The target here is UPF0235 protein E6J17_04835, from the Terrabacteria group; the sequence used may be only one domain of it. The binder is an 86-residue helical miniprotein. Nothing below was measured at the bench: the structures are modelled, and every effect on binding is a prediction.

Target sequence: MTENEVRFAVRLTPRGGSDAVEGVVDGVLRARVAAPPVEGAANQALLRLLADELGVARRAVRLVAGAAGRQKLVVVEGMTPGEVLARWPGLRV

Starting design: MLTLEEKLRRAAEEIAARYVALVPSGLSEREKAALYDAFADEMVDAKDGFYDEAERSGAYDKEEIRIIFRRLRKEFYPAFYRLLNR

Here is the predicted structure of the unmutated complex.
């Protein structure tokens, strides 16, 4: 049994109004989320956004590092690096 | 009878209706965050149920679920966020 797991960096910009993946810059995914200014809310909104954009269940997406900062390390289970790269060309996986 | 899109929209509308009915005036920021997270988590749980059914039975195309839910998320989440901040 082989587990597919992909790790990548995300730079999160909290902004009001909407959630979006904005693209890739220098191998890092750029995303913004609309979340209340309460500890952890932006992180939860980010993980939901990434799961929705990749087409995986929420439980497949986890935050590995960067809980307090805007630079995050995320892991996704159940996808190959190629599948993630197809969605976000240029991402360093 | 119902298309996948109609099923997903109906699920989203049912969740939204319950949460709209529960929003009181005068919420603290912590209360807003709790309601937003609860709402968003229920929306994702409903979508994940469709993914689970697609995996179990082949009833739905997973890419179609993703595309439809992306549109529903863009419609429903900002509307609920605005309600919390009225």
């Amino acid at each position: 049994m082989t587990e597919n797991e992909v790790r990548f960096a995300v730079r999160l910009t909290p902004r009001g109004g909407s959630d979006a993946v904005e693209g890739v810059v220098d191998g890092v995914l750029r995303a913004r989320v609309a979340a209340p200014p309460v500890e952890g809310a932006a992180n939860q909104a980010l993980l939901r956004l990434l799961a929705d954009e990749l087409g995986v269940a929420r439980r497949a997406v986890r935050l590995v590092a960067g809980a307090a900062g805007r630079q995050k390390l995320v892991v996704v289970e159940g996808m190959t690096p190629g599948e993630v790269l197809a969605r976000w060309p240029g991402l360093r996986v | 009878m119902l298309t996948l899109e109609e099923k997903l929209r109906r699920a989203a509308e049912e969740i939204a209706a319950r949460y709209v009915a529960l929003v009181p005036s005068g919420l603290s920021e912590r209360e807003k965050a709790a309601l937003y997270d609860a709402f968003a988590d229920e929306m994702v749980d409903a979508k994940d149920g469709f993914y689970d059914e697609a995996e179990r039975s082949g009833a739905y195309d997973k890419e179609e679920i993703r595309i439809i839910f992306r549109r529903l998320r863009k419609e429903f989440y900002p509307a609920f966020y605005r309600l919390l901040n009225r």

The starting design meets the target with its second and third helices. At one end, the binder's E29, A33, Y36 and Y81 lie against a loop containing the target's A35, P36, P37 and V38. In the middle, the binder's D37 and D41 form salt bridges with the target's R48, while K47, D48 and Y51 reach the loop around G55, V56 and A57. On the third helix, R70 and R73 pair with the target's acids D52 and E53, and E63 pairs with R87. So the site offers a greasy proline patch beside a mix of positive and negative charge.

Round 1 tries V44->A. In the starting design, V44 on helix 2 rests against the target's R48 and R58. In simulations of the complex with the target, the V44->A variant is predicted to bind more favorably than the starting design, and it becomes the best design so far. A44 touches only R58. Elsewhere, the binder's R73 trades its salt bridge with E53 for one with D19 and gains contact with L49. The smaller side chain makes less contact, so the gain isn't explained at position 44 itself; the shift of R73 may contribute.

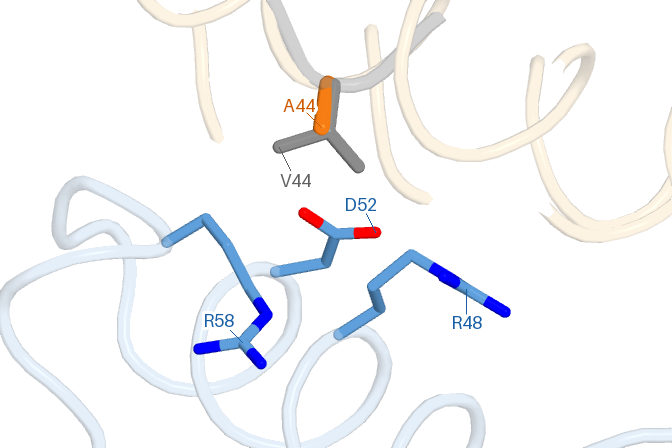
V44->A in close-up, with the old side chain gray, the new one orange, and the target's R48, D52 and R58 blue. Only one of the repeated predictions is pictured each time, with dashes for its possible hydrogen bonds; some don't hold up in repeat predictions, and the text doesn't count them.

Round 2 tries K47->R. K47 forms a salt bridge with the target's D52 and hydrogen-bonds to the backbone of V56. K47->R in the binder, when compared with the best design so far, produces looser predicted binding, so K47 stays. R47 keeps the salt bridge but not the hydrogen bond. Both residues are positive, so charge is not the difference; arginine's bulkier head group may simply suit this spot less well.

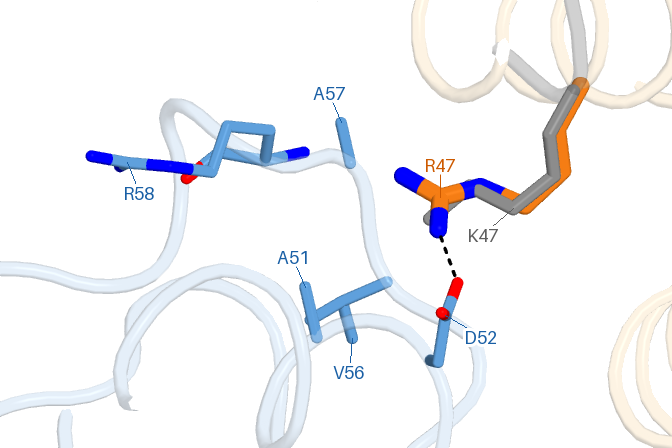
K47->R in close-up, with the target's A51, D52, V56, A57 and R58.

Round 3 pairs E29->L with E55->D. E29 sits against the target's P37, and E55 has no steady contact with the target. Quick pass on the pair: it seems to help predicted binding, and both swaps are carried forward. L29 now covers V38 as well as P37, while D55 still touches nothing steadily. A nonpolar side chain plausibly suits this greasy patch better than an acid, though the round doesn't separate the two swaps.

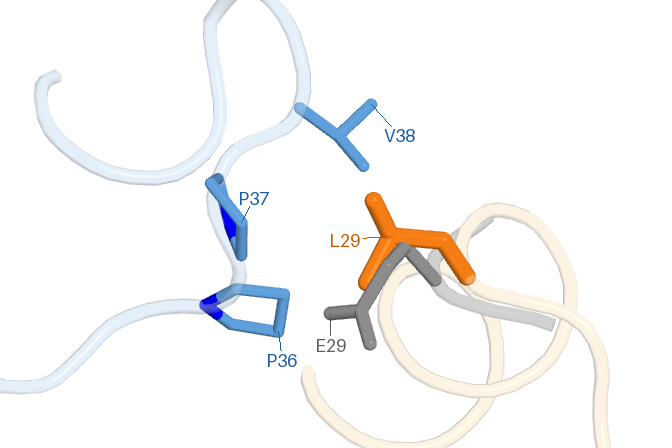
E29->L in close-up, with the target's P36, P37 and V38.

Round 4 pairs L29->Q with D37->L. L29 covers the target's P37 and V38; D37 holds R48 by a salt bridge. Scored L29->Q with D37->L. Verdict: a predicted loss, and neither swap is kept. Q29 touches only P37, and L37 lies against the target's A41 and Q44. The binder's Y36, D41 and D45 pick up new polar or packing contacts with D19 and R58, but A40 leaves R48, D48 loses its hydrogen bond to the backbone of R58, and Y51 leaves V56. With so much moving, the loss can't be pinned on either swap.

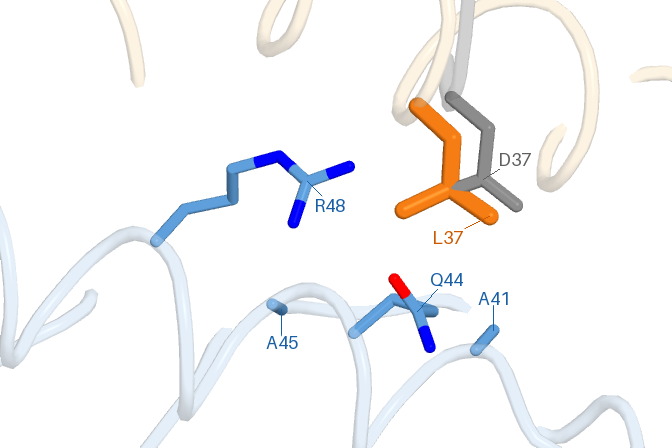
D37->L in close-up, with the target's A41, Q44, A45 and R48.

Round 5 returns to K47->R, now with L29 and D55 in place. K47 again bridges to the target's D52 and hydrogen-bonds to the backbone of V56. In simulations of the complex, the K47->R variant is predicted to bind less favorably than the best design so far, and it is dropped. R47 keeps only the salt bridge, and the binder's A44 loses its contact with R58. The earlier inference about arginine's bulk still fits.

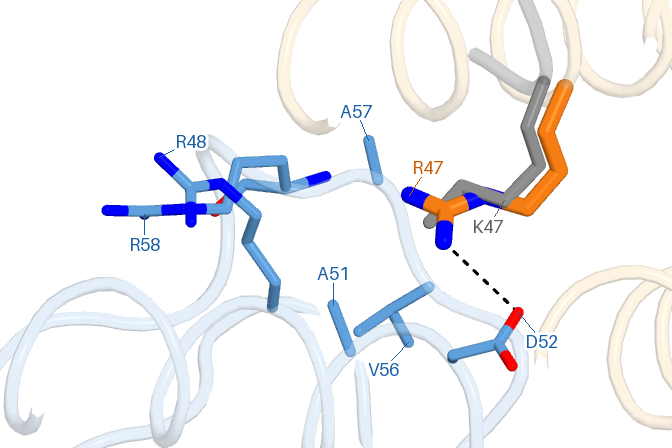
K47->R in close-up, with the target's R48, A51, D52, V56, A57 and R58.

Round 6 pairs A44->V with Y77->F. A44 touches the target's R58, and Y77 on helix 3 only grazes D19 and D52. The pair, when compared with the best design so far, produces tighter predicted binding, and both swaps are carried forward. V44 again spans R48 and R58, while F77 just brushes D19. Valine offers more nonpolar surface and phenylalanine drops a hydroxyl, but the round doesn't say which matters.

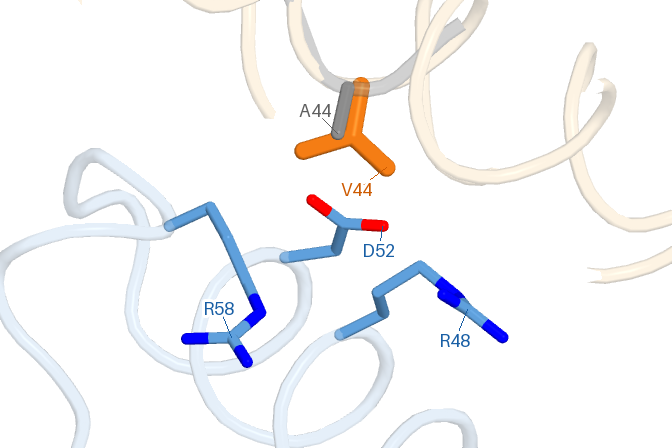
A44->V in close-up, with the target's R48, D52 and R58.

Round 7 tries Y51->V. Y51 lies against the target's G55 and V56. Quick pass on Y51->V: it seems to hurt predicted binding badly, so Y51 stays. The model gives no trustworthy placement for the variant, so its contacts can't be read. Losing the broad aromatic ring is a plausible cause.

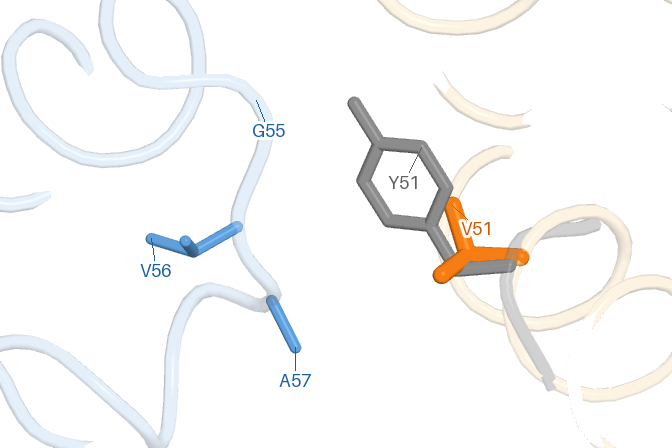
Y51->V laid onto the earlier design's pose, with the target's G55, V56 and A57.

Round 8 tries D37->A. D37 forms a salt bridge with the target's R48. Scored D37->A. Verdict: a predicted gain, and A37 is carried forward. A37 makes only slight contact with R48. The binder's D41 also bridges to that arginine, so the second acid may be dispensable.

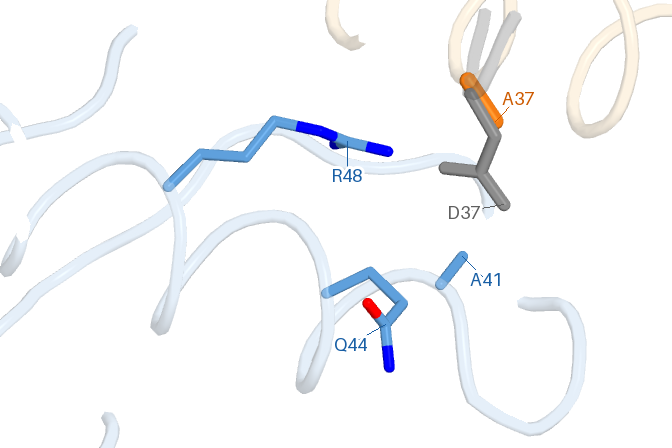
D37->A in close-up, with the target's A41, Q44 and R48.

Round 9 tries F77->Y, restoring the original residue. F77 lightly grazes the target's D19. In simulations of the complex, the F77->Y variant is predicted to bind far less favorably than the best design so far, so F77 stays. Y77 reaches both D19 and D52, and the binder's Y36 gains a hydrogen bond to the backbone of A34. More contacts accompany a worse result, so the contacts do not explain it.

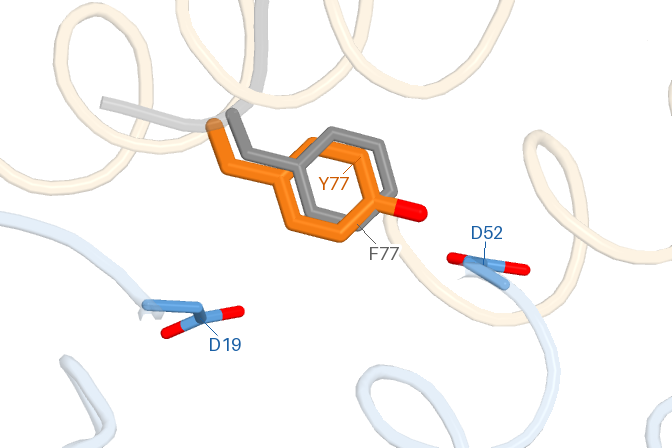
F77->Y in close-up, with the target's D19 and D52.

Round 10 tries L29->E, which puts back the starting acid. L29 covers the target's P37 and V38. L29->E in the binder, when compared with the best design so far, produces looser predicted binding, and L29 stays. E29 touches P37 but not V38. A charged side chain likely gains little from this nonpolar patch.

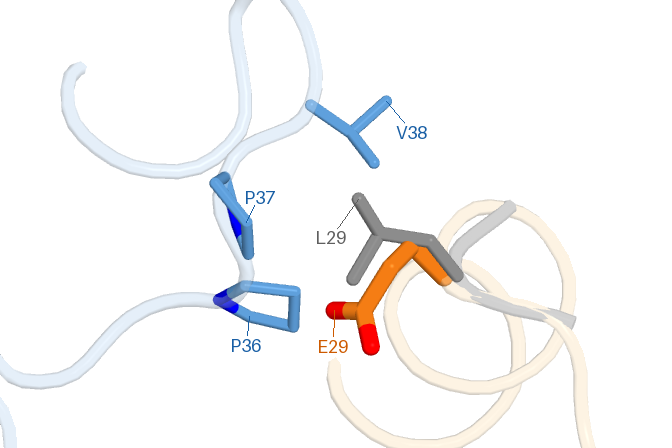
L29->E in close-up, with the target's P36, P37 and V38.

Round 11 pairs A37->L with D41->E. A37 barely meets the target's R48, while D41 forms a salt bridge with it. Quick pass on the pair: it seems to hurt predicted binding badly, and neither swap is kept. There is no dependable pose to read. Both new side chains are larger, which may crowd the helix against the target, but the two effects can't be separated.

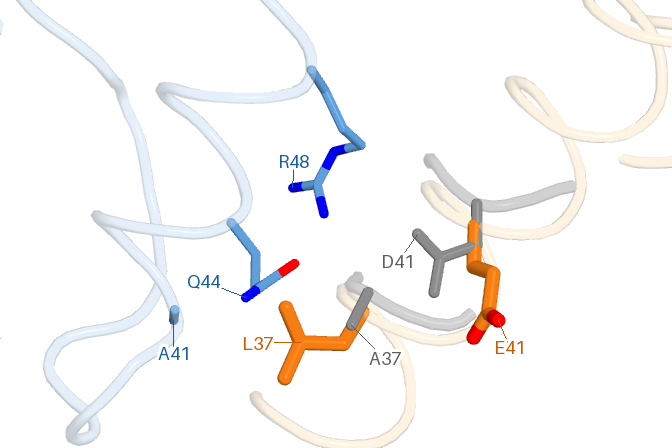
A37->L and D41->E in close-up, with the target's A41, Q44 and R48.

Round 12 tries Y51->S. Y51 rests on the target's G55 and V56. Scored Y51->S. Verdict: a large predicted loss, and Y51 stays. Again the pose is too uncertain to read. Serine is small and polar, so it probably can't replace the ring's coverage.

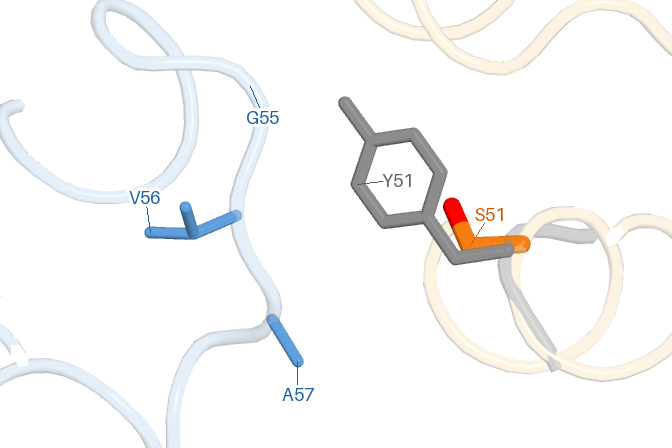
Y51->S laid onto the earlier design's pose, with the target's G55, V56 and A57.

Round 13 pairs R66->N with R73->K. R66 hydrogen-bonds to the backbone of the target's E53 and lies against G55 and R87, despite sharing R87's charge. R73 bridges to D19 and D52 and also touches L49. In simulations of the complex, the double variant is predicted to bind far less favorably than the best design so far, so both arginines stay. The pose is unreliable. Asparagine gives up a positive charge and lysine keeps one, but the pair leaves their shares of the loss unknown.

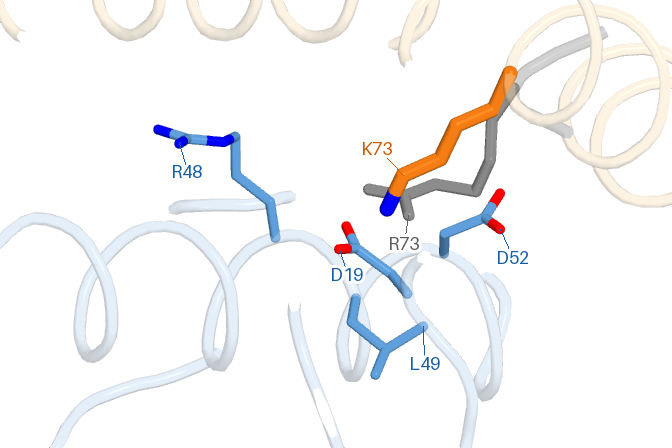
R73->K in close-up, with the target's D19, R48, L49 and D52.

Round 14 tries D48->Y. D48 touches the target's A57 and hydrogen-bonds to the backbone of R58. D48->Y in the binder, when compared with the best design so far, produces much looser predicted binding, and D48 stays. The variant has no reliable pose. Tyrosine is far bulkier and lacks the negative charge, and either change could matter beside R58 and R59.

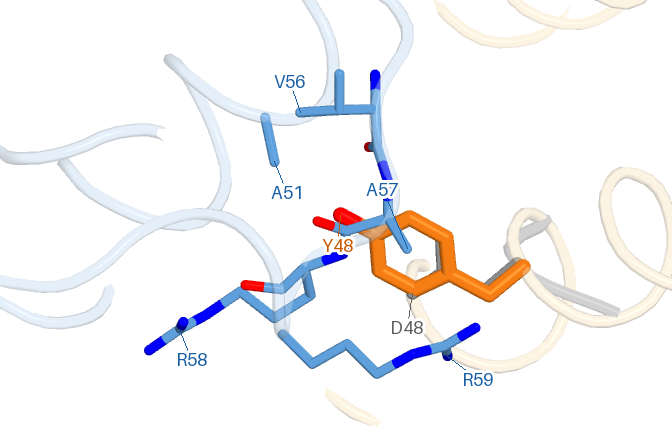
D48->Y laid onto the earlier design's pose, with the target's A51, V56, A57, R58 and R59.

Round 15 pairs R30->M with Y51->W. R30 only skims the target's V38; Y51 covers G55 and V56. Quick pass on the pair: it seems to hurt predicted binding badly, and both original residues stay. No contacts can be read with confidence. Tryptophan is aromatic but larger, so it may not fit tyrosine's place, although R30->M could share the blame.

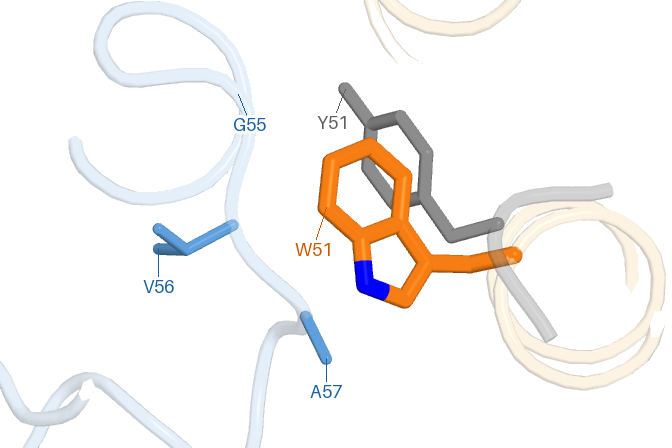
Y51->W in close-up, with the target's G55, V56 and A57.

Round 16 tries K47->R against the current background. K47 bridges to the target's D52 and hydrogen-bonds to the backbone of V56. Scored K47->R. Verdict: a predicted loss, and K47 stays. This time R47 keeps both contacts, so a missing hydrogen bond can't be the whole story; the poorer fit of a bulkier head group remains only a possibility.

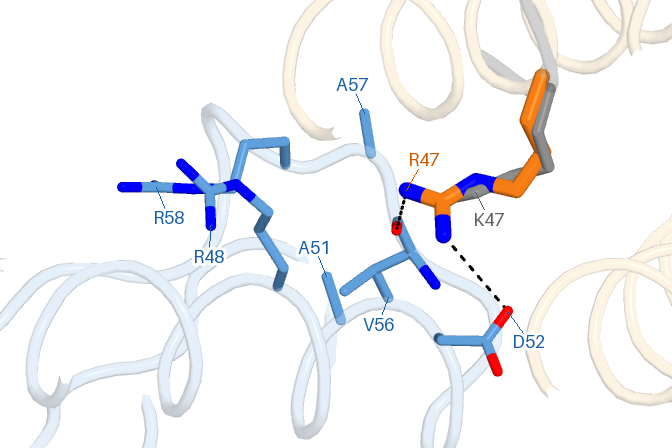
K47->R in close-up, with the target's R48, A51, D52, V56, A57 and R58.

The overall best is the design from round 8. It differs from the start by E29->L, D37->A, E55->D and Y77->F, with V44 back in place, and its predicted binding is far better than the starting design's.

Final design: MLTLEEKLRRAAEEIAARYVALVPSGLSLREKAALYAAFADEMVDAKDGFYDEADRSGAYDKEEIRIIFRRLRKEFFPAFYRLLNR

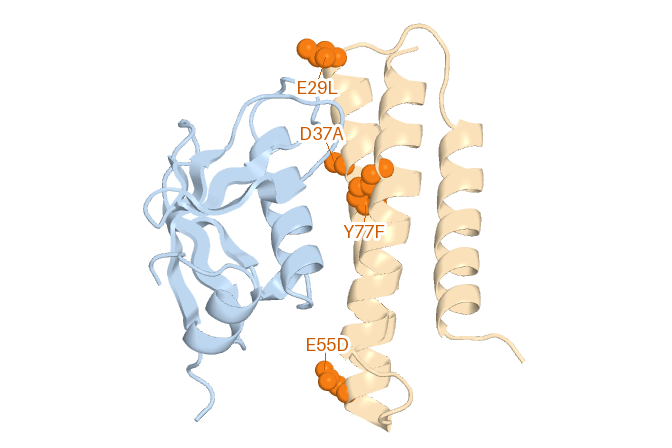
The whole final complex, with the target pale blue, the binder pale orange, and the side chains that differ from the start as orange spheres.

What the predictions favor for this target is a nonpolar contact at one end and well-placed charge along the rest. Position 29 wants leucine against the target's P37 and V38; glutamate there is worse on its own, and glutamine fares badly in a pair. Position 51 wants tyrosine over G55 and V56: valine and serine each cost a great deal, and tryptophan does too alongside another swap. Position 47 wants lysine near D52, since arginine loses in three backgrounds even when the visible contacts survive. Position 48 favors a compact acid over tyrosine. At 37, alanine beats aspartate, and leucine appears only in losing pairs, so small looks safest. D41 is worth keeping for R48, though its glutamate swap was never tested alone. At 77, phenylalanine is strongly preferred to tyrosine, for reasons the contacts don't show. Position 44 is unsettled: alanine helps early, yet valine returns in a winning pair.

On helix 3, keep R66 and R73 near the target's acids, remembering that they were changed only together. A33, Y36 and Y81 at the proline patch, and D52, E63 and R70 in the charged pairs, were never varied; their importance rests on modelled contacts alone. Avoid polar side chains at 29, replacements for Y51, and the assumption that another salt bridge or a like-charged substitute must help.